Mutating a nanobody against a bacterial N-formylglutamate amidohydrolase

The target is a bacterial N-formylglutamate amidohydrolase: MTQTKIDTLYYTLTRGDSPLVAAAIHNGHEVRHDLKDLFYLTPDERLRQENPYTGRWANLTDNQIIAYYSRFELDLNRPPEKAVYRKPEDAWGLQVWKEELPEEMVEESVGRYERFYKDVKQMLTKLVKDHGCLIVYDLHTYNHKPEGPEGKAADPDENPEVNIGTSNMNREKWAPVVEALTHSLSSYNYRGRHLDVRENVKFKGGHFVHWIHDLFGDDVCAMSISFKKFFMDEWTGEPDEIQVHEIKAALEQTTKPVLKALTEVCQV

The starting nanobody, numbered sequentially along its chain, is: QLQLVESGGGLVQAGGSMRLSCAASGSVSGHANGWHRQAPGKQRELVAAIISDITSYDDSVKGRFTISRDNTKNTVYLQMNSLKVEDTAVYYCARKEPFSSGFAYWGQGTQVTVSS

Co-folded model of the target and the binder:
């Protein structure tokens, strides 16, 4: 079947026939030209707070949402009034800009944010109309070495290798889908071991999944899937390419059991 | 309004086969469809479901029942093999209504009776 594509400088939306969508909304590192010299943060400091490689995982399904621009230009996982970091308190103490951004530059970023959400709404609406129910994988990564690449990692008891976020979904209805995802990831033979997969330990979900559930109710199960950066150096951005590939394979193994669970839950 | 009409039920001996049909007044391509059954004195239960090309089955019918569809005839099928007396029920087809908090379109039902 034919895929439909929206391709902009900022994101690509690819719509196929599957009731599964994969999104990588913090994948991007690009910044538009007129902001480039305004950043106080270096490119490496931005990269540490971005989710590189998640876009490479999104083709696990025929429906893909891939962002190319940095969260520091417009954060797609925050509500529109908070999508642009303005002051250090907006960015957990980070000074993002050399000086406060002119309002017209903020308005341009917000306009691009609004176009993204309009296009995604149209895509997801079409898929829900076609299938009746939909699953969204909201793919993320997160940091665990705050004291540098050779420093002590954050406590693994509080920092699972994979965090499944299930905030504001109808958890009772979607339990079989969440359980299928969790079991399939944790059962995958990850290079001779099993991944530590836990629900709602580090994160419960951001704006993107909340927006989806608010808009579509019990027709869509959106789960944030956040990989701890055990597969890369979070300070330099250098990946272990074998592990990036193996994470993709682990996610691909989930699709059949998760979609089987969807067919059962979607009834009634 | 979408309408669903079941056919193909009747009396069959245990071990036999039967195929149920659910004719839809609109396209069935890609949509979430299911077959449910209700035995006397029991609650209605899902037995088979299909979304796109993905199928799922209740454990009691796995390996014996197959859900399928024919997009050119706007029809969803339930092929039932190796029938057992406990498969006796009224069988209903259903399709999920999007944007409706779980509302579905239902057919009128077709009786399947399996005799020993």
């Amino acid at each position: 079947m034919t895929q439909t594509k929206i391709d902009t400088l900022y994101y690509t939306l690819t719509r196929g026939d599957s009731p599964l969508v994969a999104a990588a909304i913090h994948n991007g590192h690009e910044v538009r030209h007129d902001l480039k010299d305004l950043f106080y943060l270096t490119p490496d400091e931005r990269l540490r707070q971005e989710n590189p490689y998640t876009g490479r995982w999104a083709n696990l399904t025929d429906n893909q949402i891939i962002a190319y621009y940095s969260r520091f230009e417009l954060d797609l996982n925050r509500p529109p009034e908070k999508a642009v970091y303005r002051k250090p308190e907006d960015a957990w103490g980070l000074q993002v800009w050399k000086e406060e951004l002119p309002e017209e530059m903020v308005e341009e970023s917000v306009g691009r944010y609004e176009r993204f959400y309009k296009d995604v709404k149209q895509m997801l609406t079409k898929l829900v109309k076609d299938h009746g129910c939909l699953i969204v994988y909201d793919l993320h990564t997160y940091n665990h070495k705050p004291e540098g690449p050779e420093g002590k990692a954050a406590d693994p008891d509080e920092n699972p290798e994979v965090n499944i976020g299930t905030s504001n979904m109808n958890r009772e209805k979607w339990a079989p889908v969440v359980e299928a995802l969790t079991h399939s990831l944790s059962s995958y033979n990850y290079r001779g071991r099993h991944l530590d997969v836990r629900e709602n330990v580090k994160f419960k979900g951001g704006h993107f999944v909340h927006w989806i559930h608010d808009l579509f109710g019990d027709d869509v199960c959106a789960m944030s899937i956040s990989f701890k950066k055990f597969f890369m150096d979070e300070w330099t951005g250098e990946p272990d390419e074998i592990q990036v590939h193996e994470i993709k394979a682990a996610l691909e193994q989930t699709t059949k059991p998760v979609l089987k669970a969807l067919t059962e839950v979607c009834q009634v | 309004q979408l309408q669903l009409v079941e056919s193909g039920g009747g009396l069959v001996q245990a071990g036999g086969s039967m195929r149920l049909s659910c004719a839809a007044s609109g396209s069935v391509s890609g949509h979430a469809n299911g077959w449910h059954r209700q035995a006397p004195g029991k609650q209605r239960e899902l037995v088979a479901a299909i979304i796109s090309d993905i199928t799922s089955y209740d454990d009691s019918v796995k390996g014996r029942f197959t859900i399928s569809r024919d997009n050119t005839k706007n029809t969803v099928y339930l092929q039932m093999n190796s029938l057992k007396v406990e498969d006796t029920a009224v069988y209903y087809c259903a399709r999920k209504e999007p944007f409706s908090s779980g509302f579905a379109y239902w057919g009128q039902g077709t009786q399947v009776t399996v005799s020993s």

All structures and effects on binding here are a prediction model's best guesses, not measurements.

The I to T substitution at binder position 54 is predicted to reduce affinity sharply. I54, in CDR2, lies against target P19, L259, K260 and T263, and with threonine the model finds no convincing complex. The smaller, more polar side chain probably gives up hydrophobic contact that the starting design depends on.

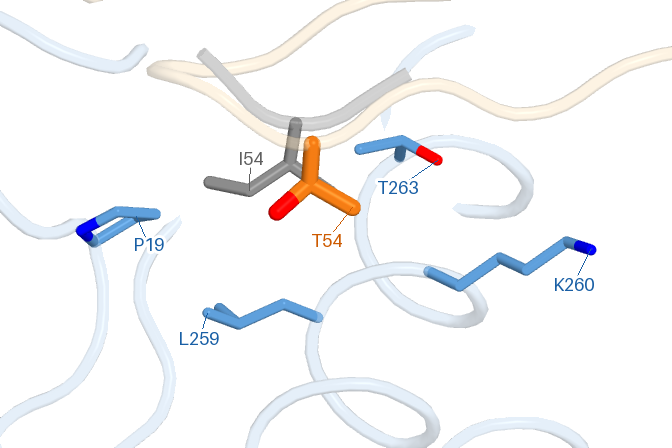
I to T at position 54, with the old side chain gray, the new one orange, and target P19, L259, K260 and T263 blue. Each close-up shows one of several predicted models, with close polar atoms joined by dashes; a bond that most other predictions lack is treated as absent in the text.

Were the binder to take on I to M at position 54 and S to K at position 56, the predicted result would be a large loss of binding. Both disturb CDR2, where S56 hydrogen bonds to target E264. A lysine near a glutamate sounds attractive, but this variant cannot be docked reliably, and either mutation could be responsible.

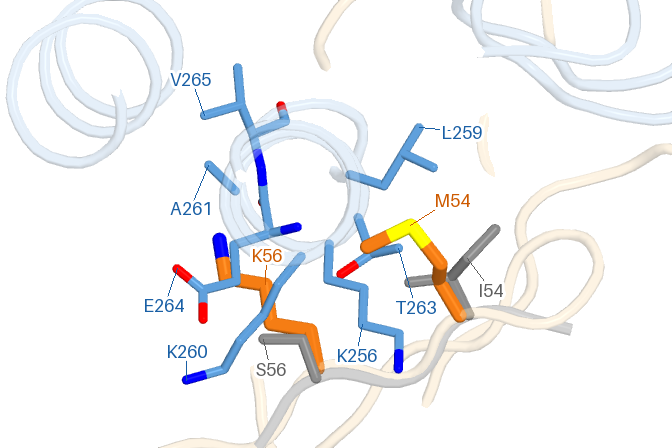
I to M at position 54 and S to K at position 56, overlaid on the earlier pose near target L259, K260, T263 and E264.

N to K at position 33 greatly weakens computed binding. N33, in CDR1, has a backbone hydrogen bond with target Q267, while the lysine variant has no dependable placement. A backbone bond need not depend on the side chain, so the added charge may be the trouble.

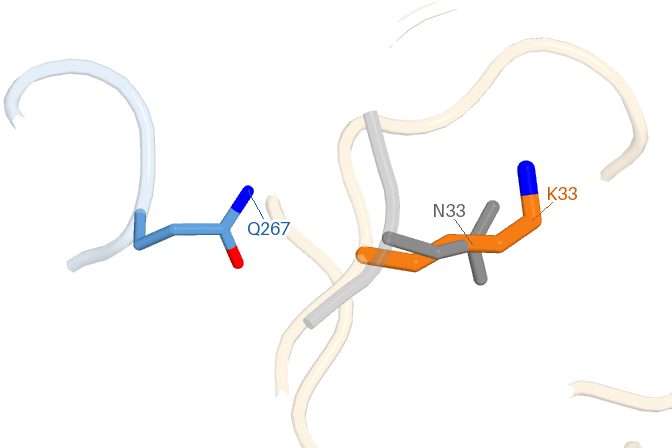
N to K at position 33, beside target Q267.

The paired substitution of A to M at position 32 and A to Y at position 49 severely reduces predicted affinity. Binder A32 pairs backbone to backbone with target H131, and A49 of CDR2 sits against target T263 and Q267. No credible complex survives, which suggests that at least one of these sites lacks room for a bulky residue.

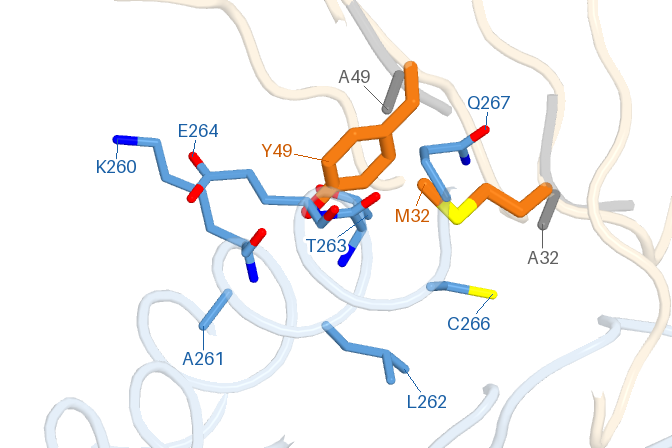
A to M at position 32 and A to Y at position 49, overlaid on the earlier pose near target T263, C266 and Q267.

Were the binder to take on F to K at position 103, the expected result would be an improvement in binding. Neither side chain at this CDR3 position keeps a consistent hold on the target, so the contacts do not explain the gain. This variant replaces the starting design as the current lead.

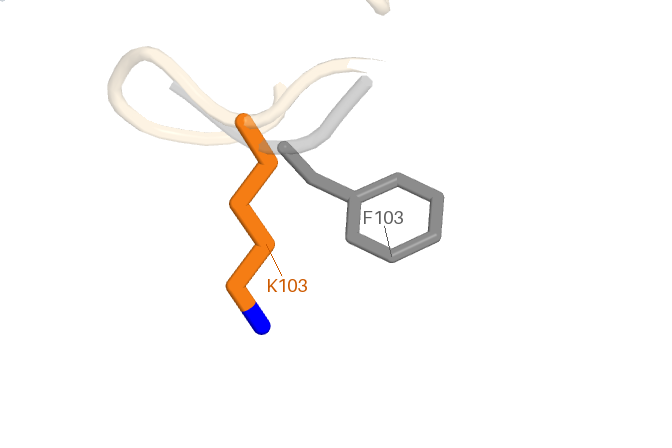
F to K at position 103, with no target residue near enough to draw.

S to H at position 101 leaves modelled binding essentially unchanged. The CDR3 serine grazes target D219, and histidine extends toward G217 and D218 as well without engaging any firmly. The position looks peripheral, and the current lead keeps its serine.

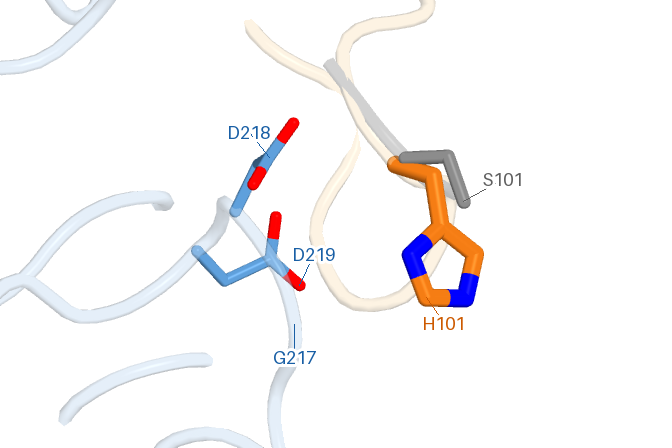
S to H at position 101, beside target G217, D218 and D219.

Substituting A to T at position 32 and I to Q at position 54 markedly reduces predicted affinity. In the current lead, A32 rests on target C266 besides bonding to H131, and I54 still covers the target patch around P19 and L259. The variant has no trustworthy bound arrangement. Branching at 32 or a polar amide at 54 could each spoil the fit.

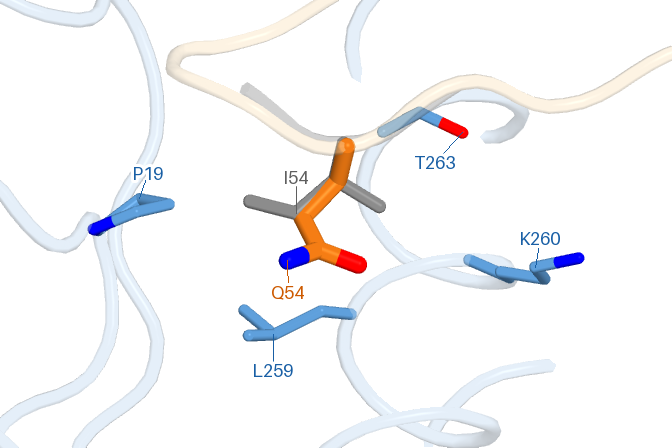
I to Q at position 54, overlaid on the earlier pose with target P19, L259, K260 and T263.

With N to M at position 33, the computed result is an improvement in binding. The backbone hydrogen bond to target Q267 gives way to a glancing contact, while target T263 now meets binder S56 instead of I54. That does not clearly account for the gain, but since the similarly long lysine fared badly in the starting design, the site may prefer an uncharged chain. M33 joins K103 in the current lead.

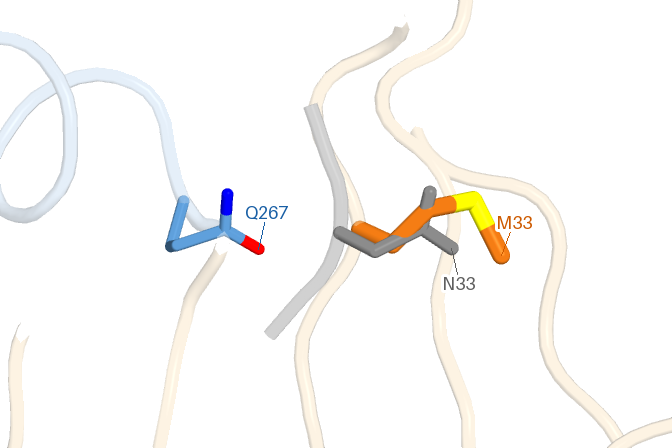
N to M at position 33, beside target Q267.

K to D at position 96, together with F to M at position 99, drastically weakens predicted binding. In CDR3, K96 lies along target G132, C133 and C266 and forms a salt bridge with D219. Binder F99 nestles against target V128, K129 and F216, with a backbone hydrogen bond to D219. The model cannot settle on a complex for the variant. Aspartate would plausibly repel D219, and methionine lacks the flat aromatic face, but their effects cannot be separated.

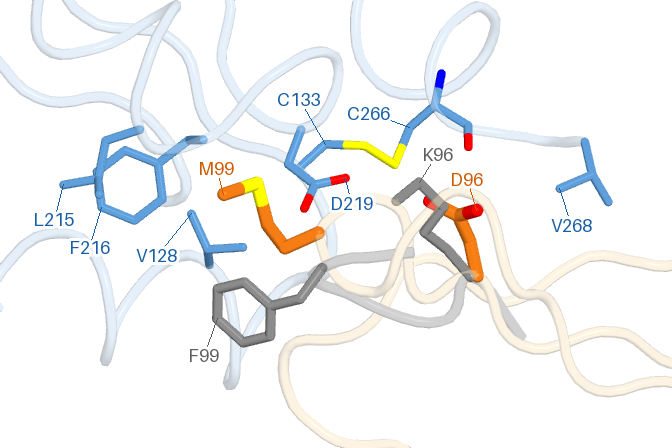
K to D at position 96 and F to M at position 99, overlaid on the earlier pose near target V128, C133, F216 and D219.

The double substitution of A to T at position 49 and R to Y at position 95 strongly reduces modelled affinity. Threonine only brushes target T263 and Q267, where alanine was snug, and the CDR3 tyrosine loses arginine's faint contact with target K129. Binder H36 gains a hydrogen bond to the target V268 backbone, and I54 regains target T263. However, binder H31, A32 and G34 lose interactions with target D130, C266 and Q267, respectively, so the pair seems to unseat CDR1.

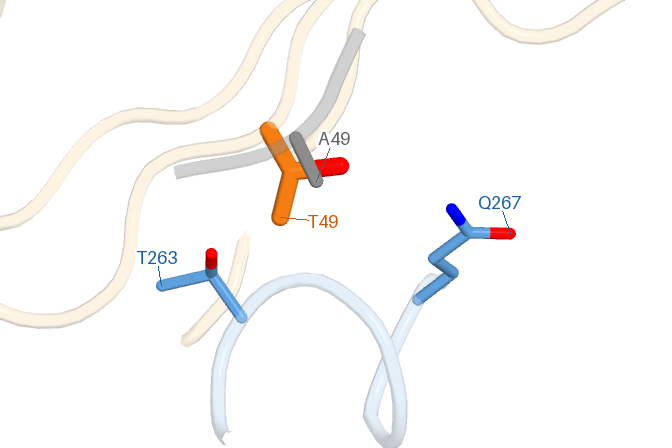
A to T at position 49, beside target T263 and Q267.

Were the current lead to take on I to T at position 54, no real change in binding would be expected. Threonine meets target L259 and K260 just as isoleucine does, although binder A32, G34 and I51 lose contacts elsewhere. This mutation was very costly in the starting design, so a binder carrying M33 and K103 apparently relies less on this side chain. The current lead retains I54.

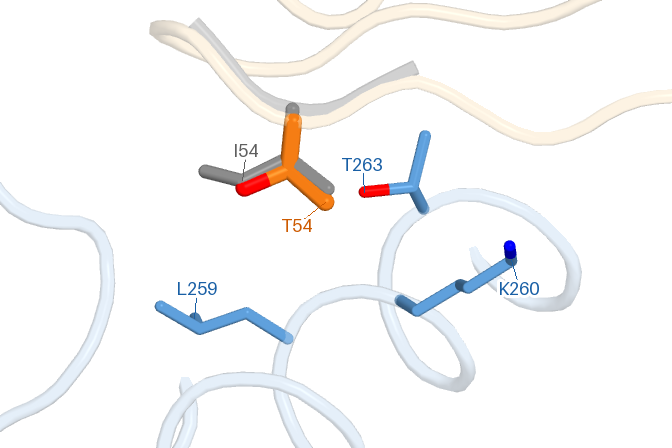
I to T at position 54, beside target L259, K260 and T263.

I to H at position 54, combined with P to Y at position 98, greatly weakens computed binding. Beforehand, I54 contacts target L259 and K260, and P98 of CDR3 leans on target V128 and K129; afterward, no reliable binding mode emerges. Losing proline may loosen the loop, or either new ring may fit poorly.

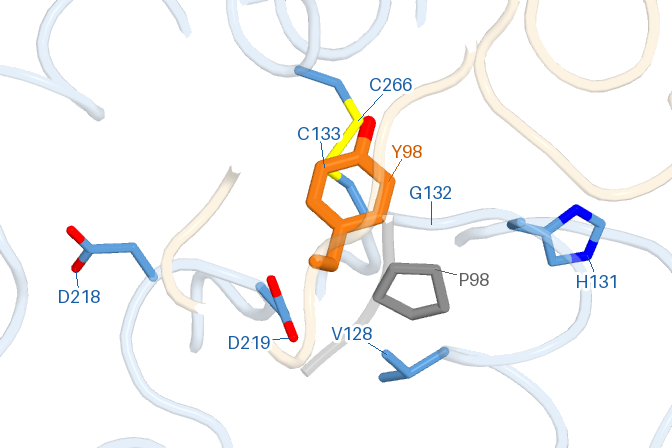
P to Y at position 98, overlaid on the earlier pose near target V128, H131, G132 and D219.

The G to L substitution at position 34 is predicted to reduce affinity steeply. In the current lead, this CDR1 glycine makes a backbone hydrogen bond to target Q267, and with leucine the binder's placement becomes uncertain. That close approach probably needs glycine's small size or backbone freedom.

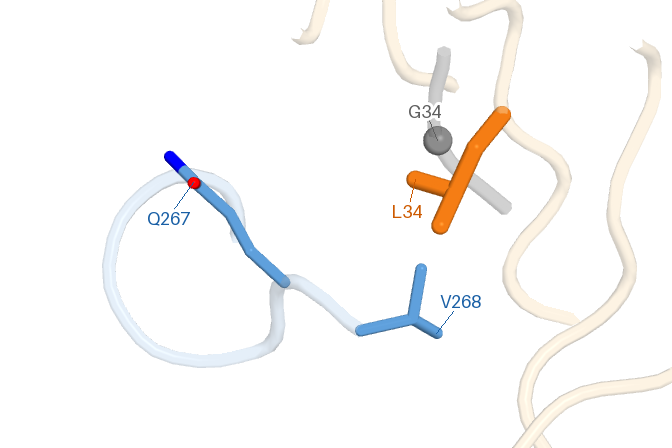
G to L at position 34, beside target Q267 and V268.

Were the binder to take on S to K at position 29 and H to K at position 31, the predicted result would be better binding. Position 29 only skims target D130, before and after. Binder H31 hydrogen bonds to the target backbone at K129 and D130 and lies against D130, H131 and G132, whereas K31 keeps just the K129 bond. Binder T55 and P98 also lose contacts with target K260 and K129, respectively. The thinner contacts do not explain the gain, though positive charge on CDR1 near the acidic D130 may help. Both lysines enter the current lead, and neither can be credited alone.

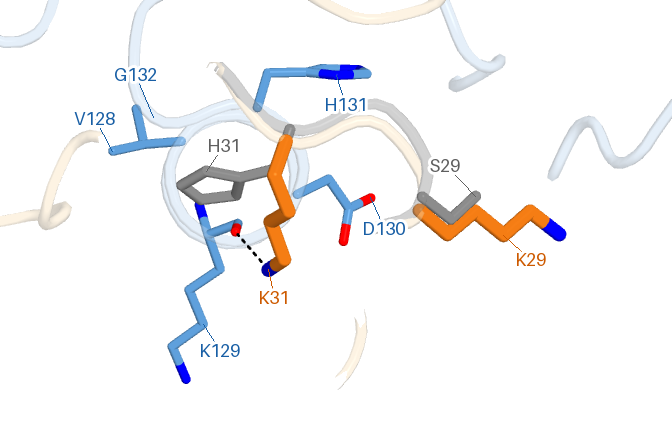
S to K at position 29 and H to K at position 31, beside target K129, D130, H131 and G132.

I to T at position 54, in this new background, leaves predicted binding about the same. Isoleucine touches target P19 and L259, while threonine touches L259 and K260. Binder A49 picks up target Q267, and binder A104 and W106 reach target V268, with no net benefit. The mutation is not kept.

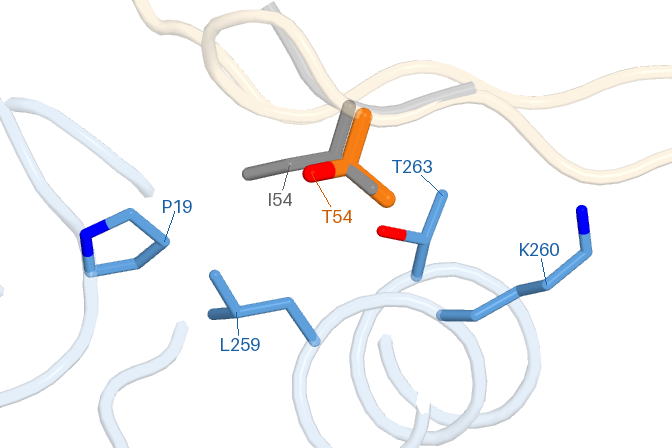
I to T at position 54, beside target P19, L259, K260 and T263.

The best design carries K29, K31, M33 and K103, and is predicted to bind far better than the starting nanobody: QLQLVESGGGLVQAGGSMRLSCAASGSVKGKAMGWHRQAPGKQRELVAAIISDITSYDDSVKGRFTISRDNTKNTVYLQMNSLKVEDTAVYYCARKEPFSSGKAYWGQGTQVTVSS

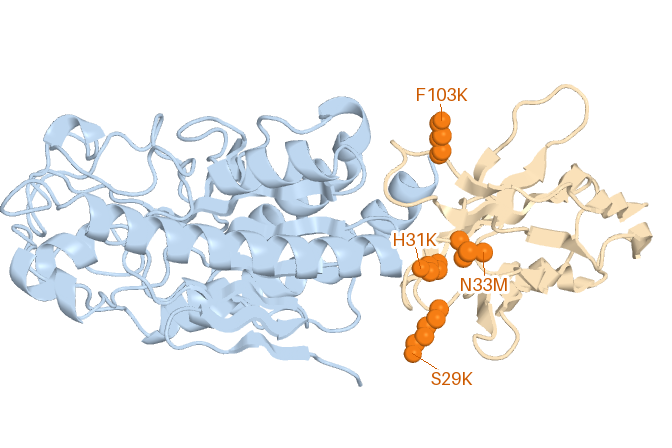
The whole final complex, with the target pale blue, the binder pale orange, and side chains that differ from the start as orange spheres.

For this target, the predictions favor a binder that engages through all three CDRs. CDR1 works largely through backbone hydrogen bonds, from G30 and A32 to target H131 and from G34 to target Q267. CDR2 sets hydrophobic I51 and I54 against target P19 and the helix bearing L259 to T263, while the small hydroxyl side chain of S56 bonds to target E264. CDR3 supplies a positive K96 for target D219, with P98 and an aromatic F99 against the target surface around V128, although these were only mutated in pairs.

Around that core, the predictions favor uncharged methionine at binder position 33, lysines together at 29 and 31, and lysine at 103. They disfavor lysine at 33, leucine at 34, and the combinations that enlarge A32 or A49 or reverse the charge at 96. Isoleucine is the safest choice at 54, where threonine is tolerated only once the binder has improved elsewhere.